# Designing a minibinder against orotidine 5'-phosphate decarboxylase

The target, orotidine 5'-phosphate decarboxylase from Actinomycetota: MTDKYESLDELFEDEEFEVSEESQDNVPPEVKSRLALALDVDDLIDARRLAGSLFDFFGTVKVGLELYAASGPDSVGVFTEAGFDVFCDLKLHDIPTTVHKAARVVGSVGARWVTAHVAGGEEMLKVAVEGLREGAESVGLPAPGVLGVTVLTSETVENQETIVSRCETALKAGCEGIICAAPDLEVTSKFSDKLIRVVPGLRMAGSESHDQVRVATPLEAISGGADILVIGRMITEAENPTDAAEELVSELLG

The starting 65-residue minibinder: MRRRRRRKGASLTVYEVGRRLFVEMPADDPRVYSILVRLVENGFNVTVLRSKDGRVVALDAVEAR

A model of the two together, with the target as the first chain:
Amino acid sequence: MTDKYESLDELFEDEEFEVSEESQDNVPPEVKSRLALALDVDDLIDARRLAGSLFDFFGTVKVGLELYAASGPDSVGVFTEAGFDVFCDLKLHDIPTTVHKAARVVGSVGARWVTAHVAGGEEMLKVAVEGLREGAESVGLPAPGVLGVTVLTSETVENQETIVSRCETALKAGCEGIICAAPDLEVTSKFSDKLIRVVPGLRMAGSESHDQVRVATPLEAISGGADILVIGRMITEAENPTDAAEELVSELLG
Amino acid sequence: MRRRRRRKGASLTVYEVGRRLFVEMPADDPRVYSILVRLVENGFNVTVLRSKDGRVVALDAVEAR
Repeated sequence: MTDKYESLDELFEDEEFEVSEESQDNVPPEVKSRLALALDVDDLIDARRLAGSLFDFFGTVKVGLELYAASGPDSVGVFTEAGFDVFCDLKLHDIPTTVHKAARVVGSVGARWVTAHVAGGEEMLKVAVEGLREGAESVGLPAPGVLGVTVLTSETVENQETIVSRCETALKAGCEGIICAAPDLEVTSKFSDKLIRVVPGLRMAGSESHDQVRVATPLEAISGGADILVIGRMITEAENPTDAAEELVSELLG
Repeated sequence: MRRRRRRKGASLTVYEVGRRLFVEMPADDPRVYSILVRLVENGFNVTVLRSKDGRVVALDAVEAR
């Protein structure tokens, strides 16, 4: 309820209702703009409730395959109307004609970013960039960007030459940035003036990672040059997501 | 942040963040239409959401400028 409406009781006076209060934040815009919340759920109402409760901490929400499959492209508009940038993590990988058409839809529904696999090649990425822009232009929106996926976080095949080559392909294709793992921040740093680097797969300080060799904290990733952090289960599965988000921001402010 | 305790089936739940109201209720609640109208009359742009099992609806209301 805004000051203009005075109170929820005035707005809903004829109805019985319960209010779920939200904390007020003091998150600096430069921190909020670097945080993307991964909405890895299969119910749009659950996703929207979670995003809303964390609005003060995250400038971006990530809509992945699970939520997109459950809710379709209309779910992007729900979050743009709520005031988020939307990161459509679809990891597009198909023949160029299909990728162009899919990216055009994603752009027309207001996505800020869409992901595409760099392994699909320069031509596929170029048409993803073109399609996404065309879709956004068709509805009067600013130009969105493609993020090139250099490797999946679940893959174990890495070498520095391949990662660098994929960054070069993404750059030549016109991608705005790349998705990379925190260990690859050093080798990709030579692209930092031309490609934003979006980093998932992080852990809270002091927690253990039993499934991977080493997993960076948010602060380590920022210090290593990440532009955007993708934050998922450390917040969404916490007993109190708002408290976890406050802890994250406190750690980043240091 | 603290949430008020609520009982299932008692009343609608309203989440307020900035200029937005997110109103959840059972999909068969007879008040869905009247609440939607009241939100629109008070200057909100409202999107109607439905849970995947169809049992819950939400009115995602954003203040128009």

The site has two main parts. Near the target's N-terminus, hydrophobic L8, L11, F12 and F17 lie among acidic residues and lead into a strand, E18 to E22. The other part is helical, with I45, R48 and R49 alongside V78, E81 and A82. The starting binder pairs its second strand with the target's strand, rests its helix on target L11, and covers target I45 with its sheet.

All structures and effects described here come from a prediction model, and none from a binding experiment.

## Variant 1

V14S + F44Y + V56I + E63H underperforms the starting design in silico. Binder V14 originally packs against target L8, F12 and F17, while binder F44 meets target Y5 and binder V56 meets target I45. The variant has no reliable pose. Placing a small polar serine in a hydrophobic cluster is a plausible cause, although the substitutions cannot be separated.

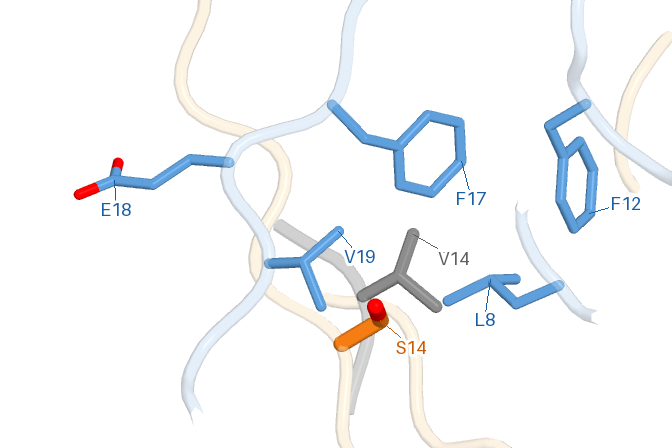
V14S near target L8, F12 and F17, with the old side chain gray, the new one orange and target residues blue. Only one of the repeated predictions is pictured each time, with dashes for its possible hydrogen bonds; the text counts only contacts that most of the models share.

## Variant 2

L12S + D60Y also ranks below the start. Binder L12 had packed on target F17, and binder D60 had formed a salt bridge with target R48. Serine offers little nonpolar surface and tyrosine has no charge, so either could explain why the model no longer places the binder confidently.

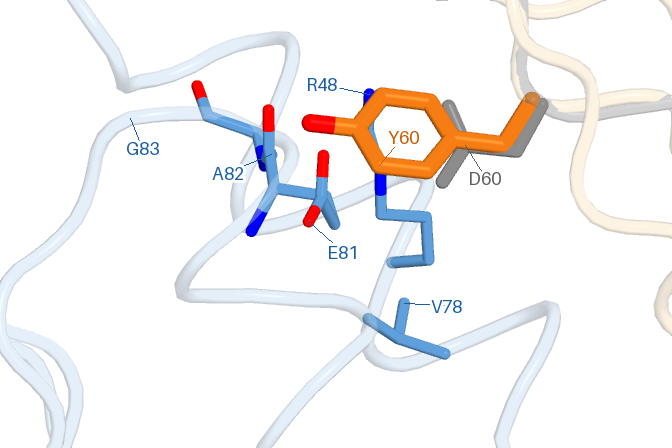
D60Y, laid onto the earlier pose, near target R48, V78 and E81.

## Variant 3

R2H + R19H + R20Y + F22I ranks about level with the start. Binder H19 gains a backbone hydrogen bond to target A82, and binder Y20 trades the arginine's contact with target F55 for packing on V78 and E81. At binder position 22, the smaller isoleucine keeps target R48 but loses I45 and R49. Gains and losses may cancel, and the starting design is retained.

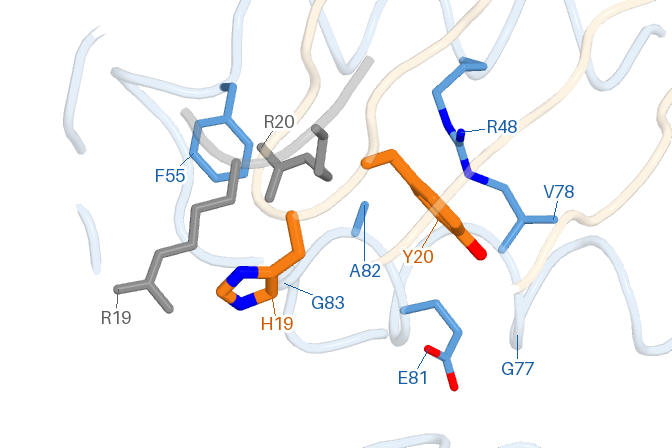
R20Y and R19H near target F55, V78, E81 and A82.

## Variant 4

With R6Q + R19E + L39N + V56I, the modelled interface deteriorates, and no dependable pose emerges. Binder L39 had packed on target L11, a role that suits polar asparagine poorly. The substitutions at binder positions 6 and 19 also remove positive charge facing an acidic target. Either effect could contribute, as could V56I, shared with variant 1.

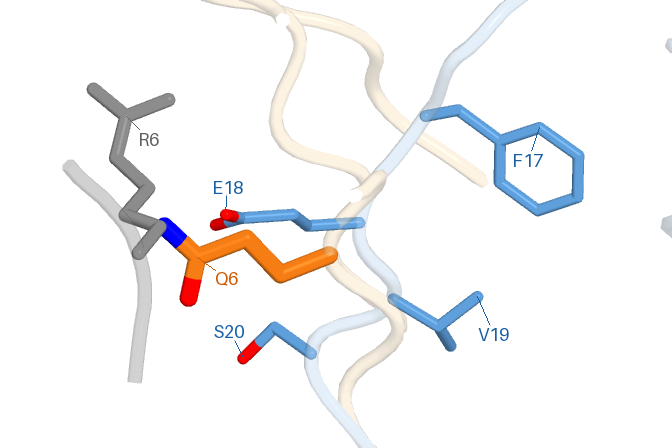
R6Q, laid onto the earlier pose, beside target F17 to S20.

## Variant 5

R3K + R4H leaves the ranking essentially unchanged and is not kept. Binder position 3 makes no stable contact with either side chain, and position 4 loses its packing on target V19. In this pose, these tail residues seem to contribute little.

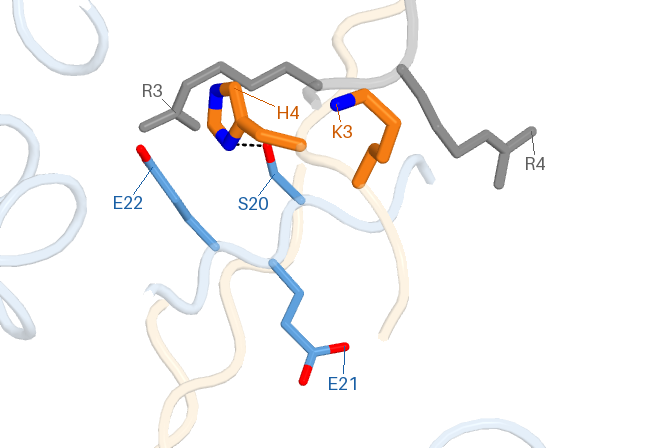
R4H and R3K near target S20 to E22, with the old binder laid onto the new pose.

## Variant 6

Y15V performs about as well as the start in silico. The binder's tyrosine had reached target S20 and R49, whereas the shorter valine makes no lasting contact. The ring thus appears dispensable, but the starting design remains the best so far.

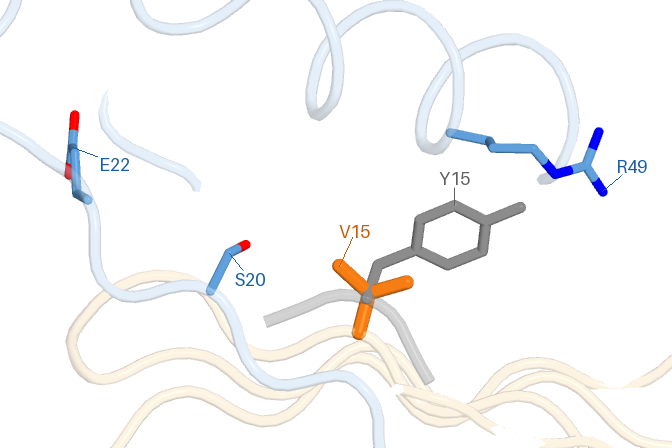
Y15V near target S20, E22 and R49.

## Variant 7

R6F + R7Y outperforms the start in silico and becomes the best design so far. Binder R7 had no stable partner, but Y7 packs against target L8, F17 and V19, a hydrophobic patch well suited to an aromatic ring. Binder position 6 exchanges packing on target E18 for a backbone hydrogen bond with S20.

The pose also shifts. Binder L12 and V14 give up their backbone bonds to the target strand, which now pairs with the binder's N-terminal segment. The improvement probably reflects this whole rearrangement.

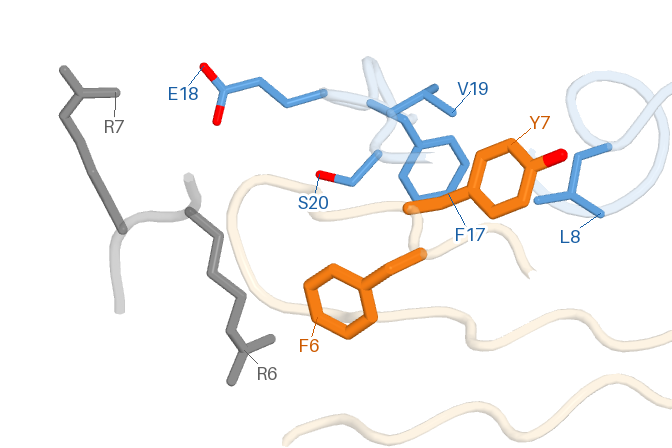
R7Y and R6F near target L8, F17, V19 and S20, with the old binder laid onto the new pose.

## Variant 8

S11Y + E63W ranks far below variant 7. Binder S11 had only grazed target E15, while binder E63 formed a salt bridge with target K4. The model finds no convincing pose, perhaps because the large rings crowd these edges of the interface.

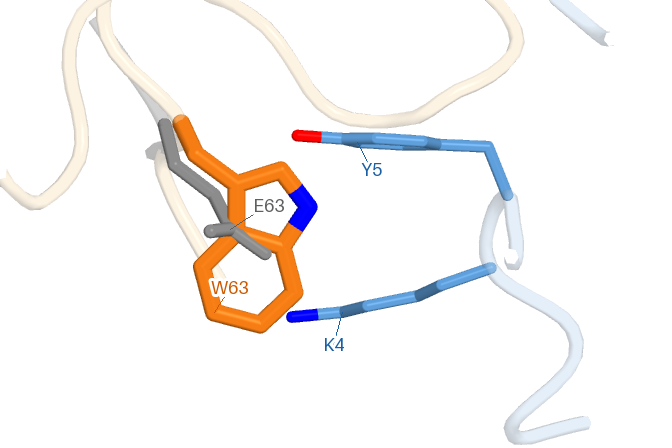
E63W, laid onto the earlier pose, near target K4 and Y5.

## Variant 9

L49I is much less likely to bind than variant 7, by the model. The binder's leucine fits among target I45, R48 and V78, and this substitution alone leaves the complex without a trustworthy pose. Isoleucine is equally large but branches closer to the backbone, so the position appears to depend on shape as well as hydrophobicity.

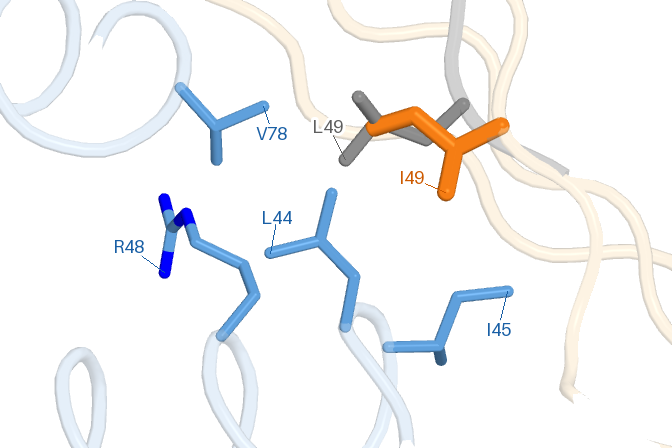
L49I among target L44, I45, R48 and V78.

## Variant 10

R4E + R38K underperforms variant 7 in silico. Binder position 4 trades a salt bridge with target D56 and hydrogen bonds to Q24 and S53 for a salt bridge with R48. Binder K38 retains the salt bridge to target E13 but lacks the arginine's hydrogen bond to the L11 backbone. Binder R2 also loses its hold on target Q24 and D56. The new charge pair seems too little to offset these losses.

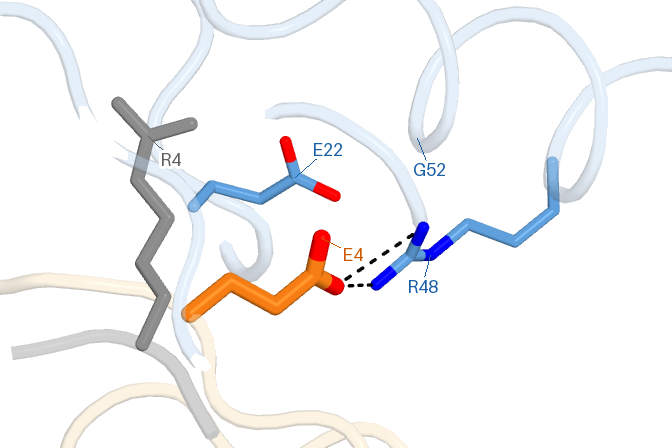
R4E near target E22, R48 and G52, with the old binder laid onto the new pose.

## Variant 11

With V56T + E63N, the modelled interface improves, giving a new best design so far. Threonine resembles valine in shape and preserves the packing on target I45. Binder N63 drops the salt bridge with target K4 and only brushes D3. These contacts do not explain the gain, though they suggest that the salt bridge is expendable.

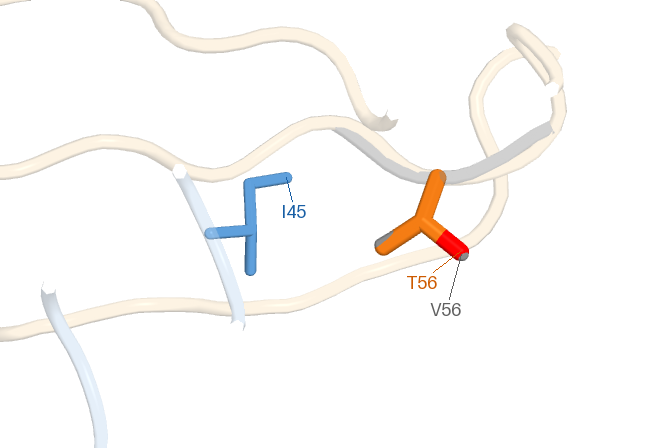
V56T beside target I45.

## Variant 12

Y15V, now added to variant 11, ranks higher and is carried forward. In the shifted pose, the binder's tyrosine had rested on target S53. Valine makes no steady contact, but binder F6 gains packing on target E22. Removing the ring may let the N-terminal strand settle, which would explain why the same substitution was neutral before that strand took over the pairing.

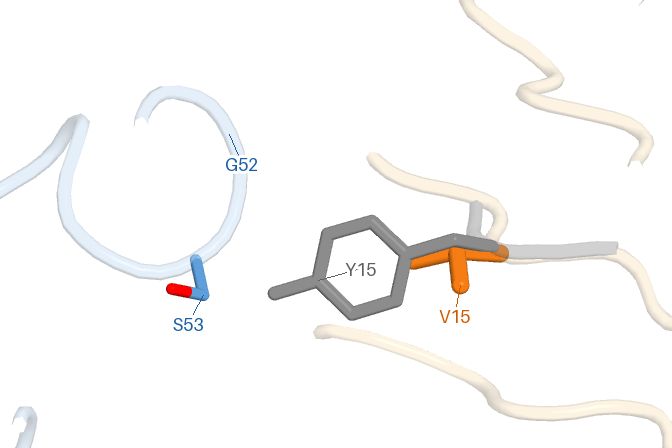
Y15V near target G52 and S53.

## Variant 13

R20F + E24L falls far below variant 12 in the ranking. Binder F20 removes a like-charge encounter with target R48 and still packs on A82, but loses a hydrogen bond to the E81 backbone. Binder L24 touches target I45 and R49 but cannot form the glutamate's salt bridge with R49. Losing these polar interactions probably outweighs any relief from repulsion.

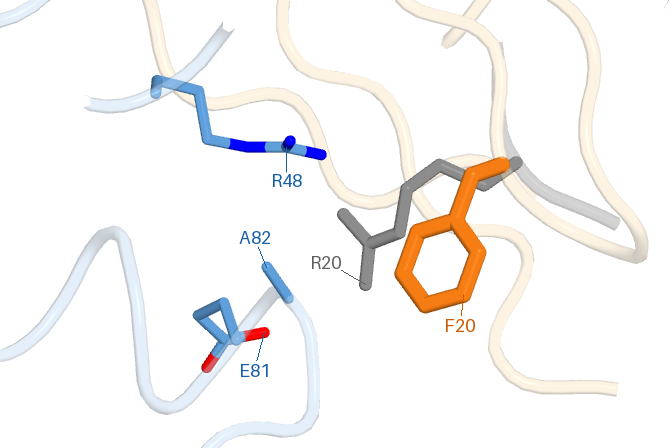
R20F near target R48, E81 and A82.

## Variant 14

F22W + D60F underperforms variant 12 by a wide margin in silico. Binder W22 leaves target R49 and spreads across I45, R48 and V78. Binder F60 gives up the salt bridge with target R48 to pack on G77, V78 and E81, while binder R2 loses contact with target Q24, F55 and D56. One possible cost is electrostatic, since the binder keeps R4 and R20 but loses the acid that balanced target R48.

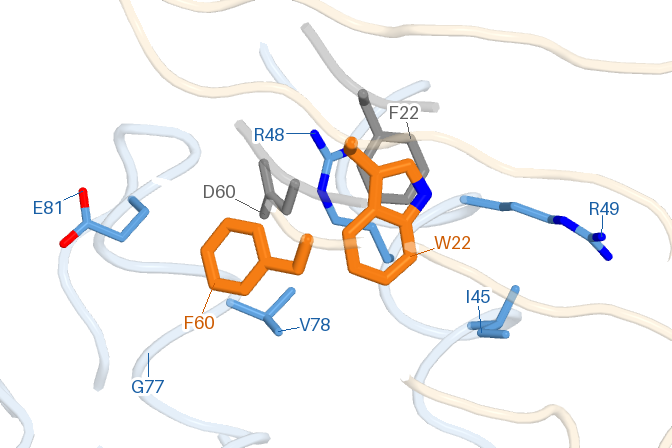
F22W and D60F near target I45, R48, V78 and E81.

## Variant 15

With M1H + Y7F + L12M + R65I, the modelled interface deteriorates sharply from variant 12, and the pose moves. Binder F7 no longer holds target L8, F17 and V19. Binder M12 keeps target F12 but loses E15 and F17, and binder H1 leaves target S23. Weaker packing around target F17 is a likely cause, but the result does not isolate a role for the tyrosine's hydroxyl.

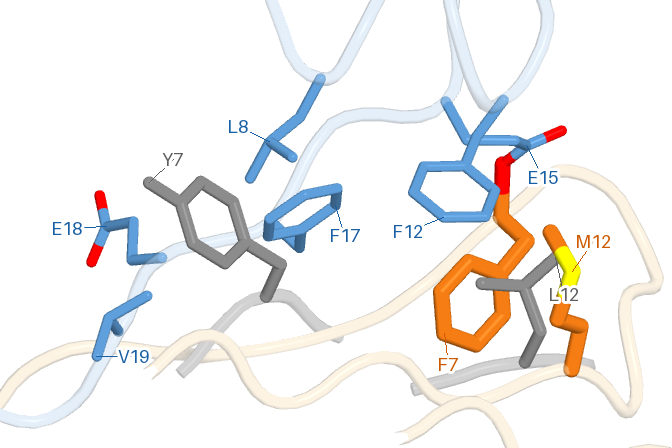
L12M and Y7F near target L8, F12, F17 and V19.

## Variant 16

R4M + R20S + F22W + D60F outperforms variant 12 in silico and becomes the best design so far. Binder W22 and F60 contact the same residues as in variant 14, so the reversal rests on adding R4M and R20S. Binder M4 gives up the salt bridge with target D56, packs on R48, G52 and F55, and bonds to S23 through its backbone. Binder S20 scarcely reaches target E81, and the like-charge encounter with R48 disappears.

A reasonable inference is that the aromatic pair works once nearby positive charge and bulk are reduced. The shares of M4 and S20 remain unresolved.

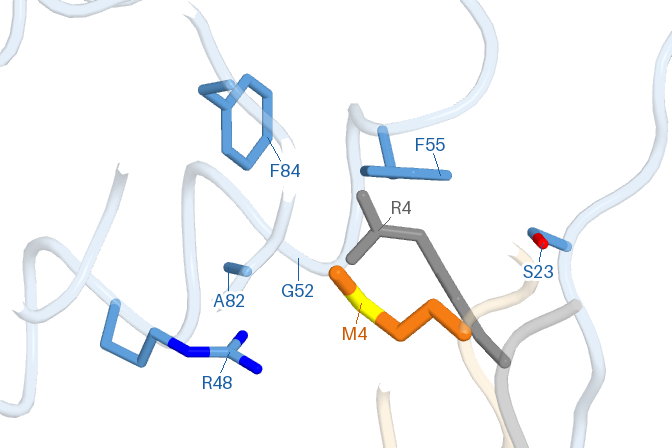
R4M near target S23, R48, G52 and F55, with the old binder laid onto the new pose.

## Variant 17

E24S + F44Y + F60N + N63H is far less likely to bind than variant 16, by the model. Binder S24 loses the salt bridge with target R49, and binder Y44 no longer packs on target Y5. Binder N60 replaces broad packing on target G77, V78 and E81 with a hydrogen bond to E81. The contact between binder H63 and target K4 apparently cannot compensate.

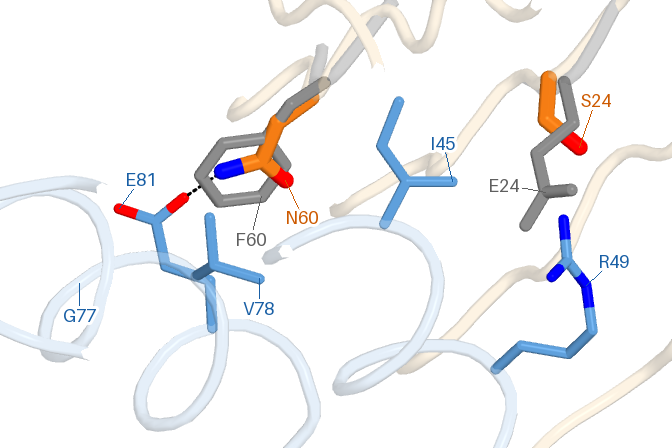
F60N and E24S near target R49, V78 and E81.

## Variant 18

R3K + G9S ranks roughly even with variant 16 and is not adopted. Binder K3 gains a salt bridge with target E22, and binder S9 hydrogen-bonds to target E15 and packs on F17. However, binder A10 and S11 lose their backbone hydrogen bonds to target E15, so the loop seems merely to exchange contacts.

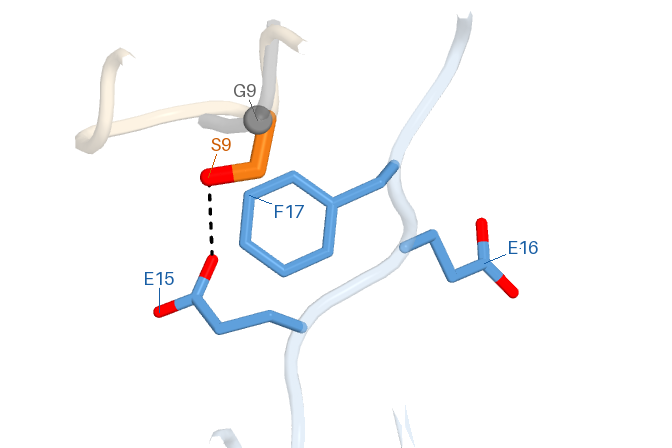
G9S near target E15, E16 and F17.

## The final design

Variant 16 is the best design overall: MRRMRFYKGASLTVVEVGRSLWVEMPADDPRVYSILVRLVENGFNVTVLRSKDGRTVALFAVNAR

It carries R4M + R6F + R7Y + Y15V + R20S + F22W + V56T + D60F + E63N. It ranks far above the start, and its interface is predicted with confidence.

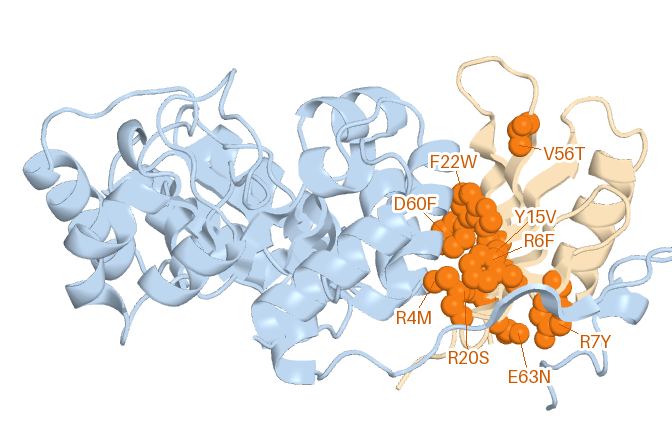
The final complex, with the target pale blue, the binder pale orange and side chains that differ from the start as orange spheres.

## What this target wants from a binder

The predictions favor a binder strand that pairs with target E18 to S23, together with hydrophobic cover for target L8, F12, F17 and V19. Binder Y7, L12 and V14 supply that cover, with F6 lying along the target strand and L39 on target L11.

On the helical face, the model favors leucine at binder position 49 and a compact side chain such as threonine at 56, against target I45. Binder W22 and F60 suit the surface around target V78 when accompanied by uncharged M4 and small S20. Valine is preferred to tyrosine at binder position 15 in this pose. Charge pairs persist throughout between binder E24 and target R49, binder R38 and target E13, and binder K52 and target D42.

The clearest substitution to avoid is L49I. Evidence from combined substitutions also argues against polar residues at binder positions 12, 14 and 39, removal of the acid at 24, tyrosine at 44, isoleucine at 56 and rings at 63. Above all, the predictions favor judging each side chain with its neighbors, since the same substitutions can rank very differently as the surrounding interface changes.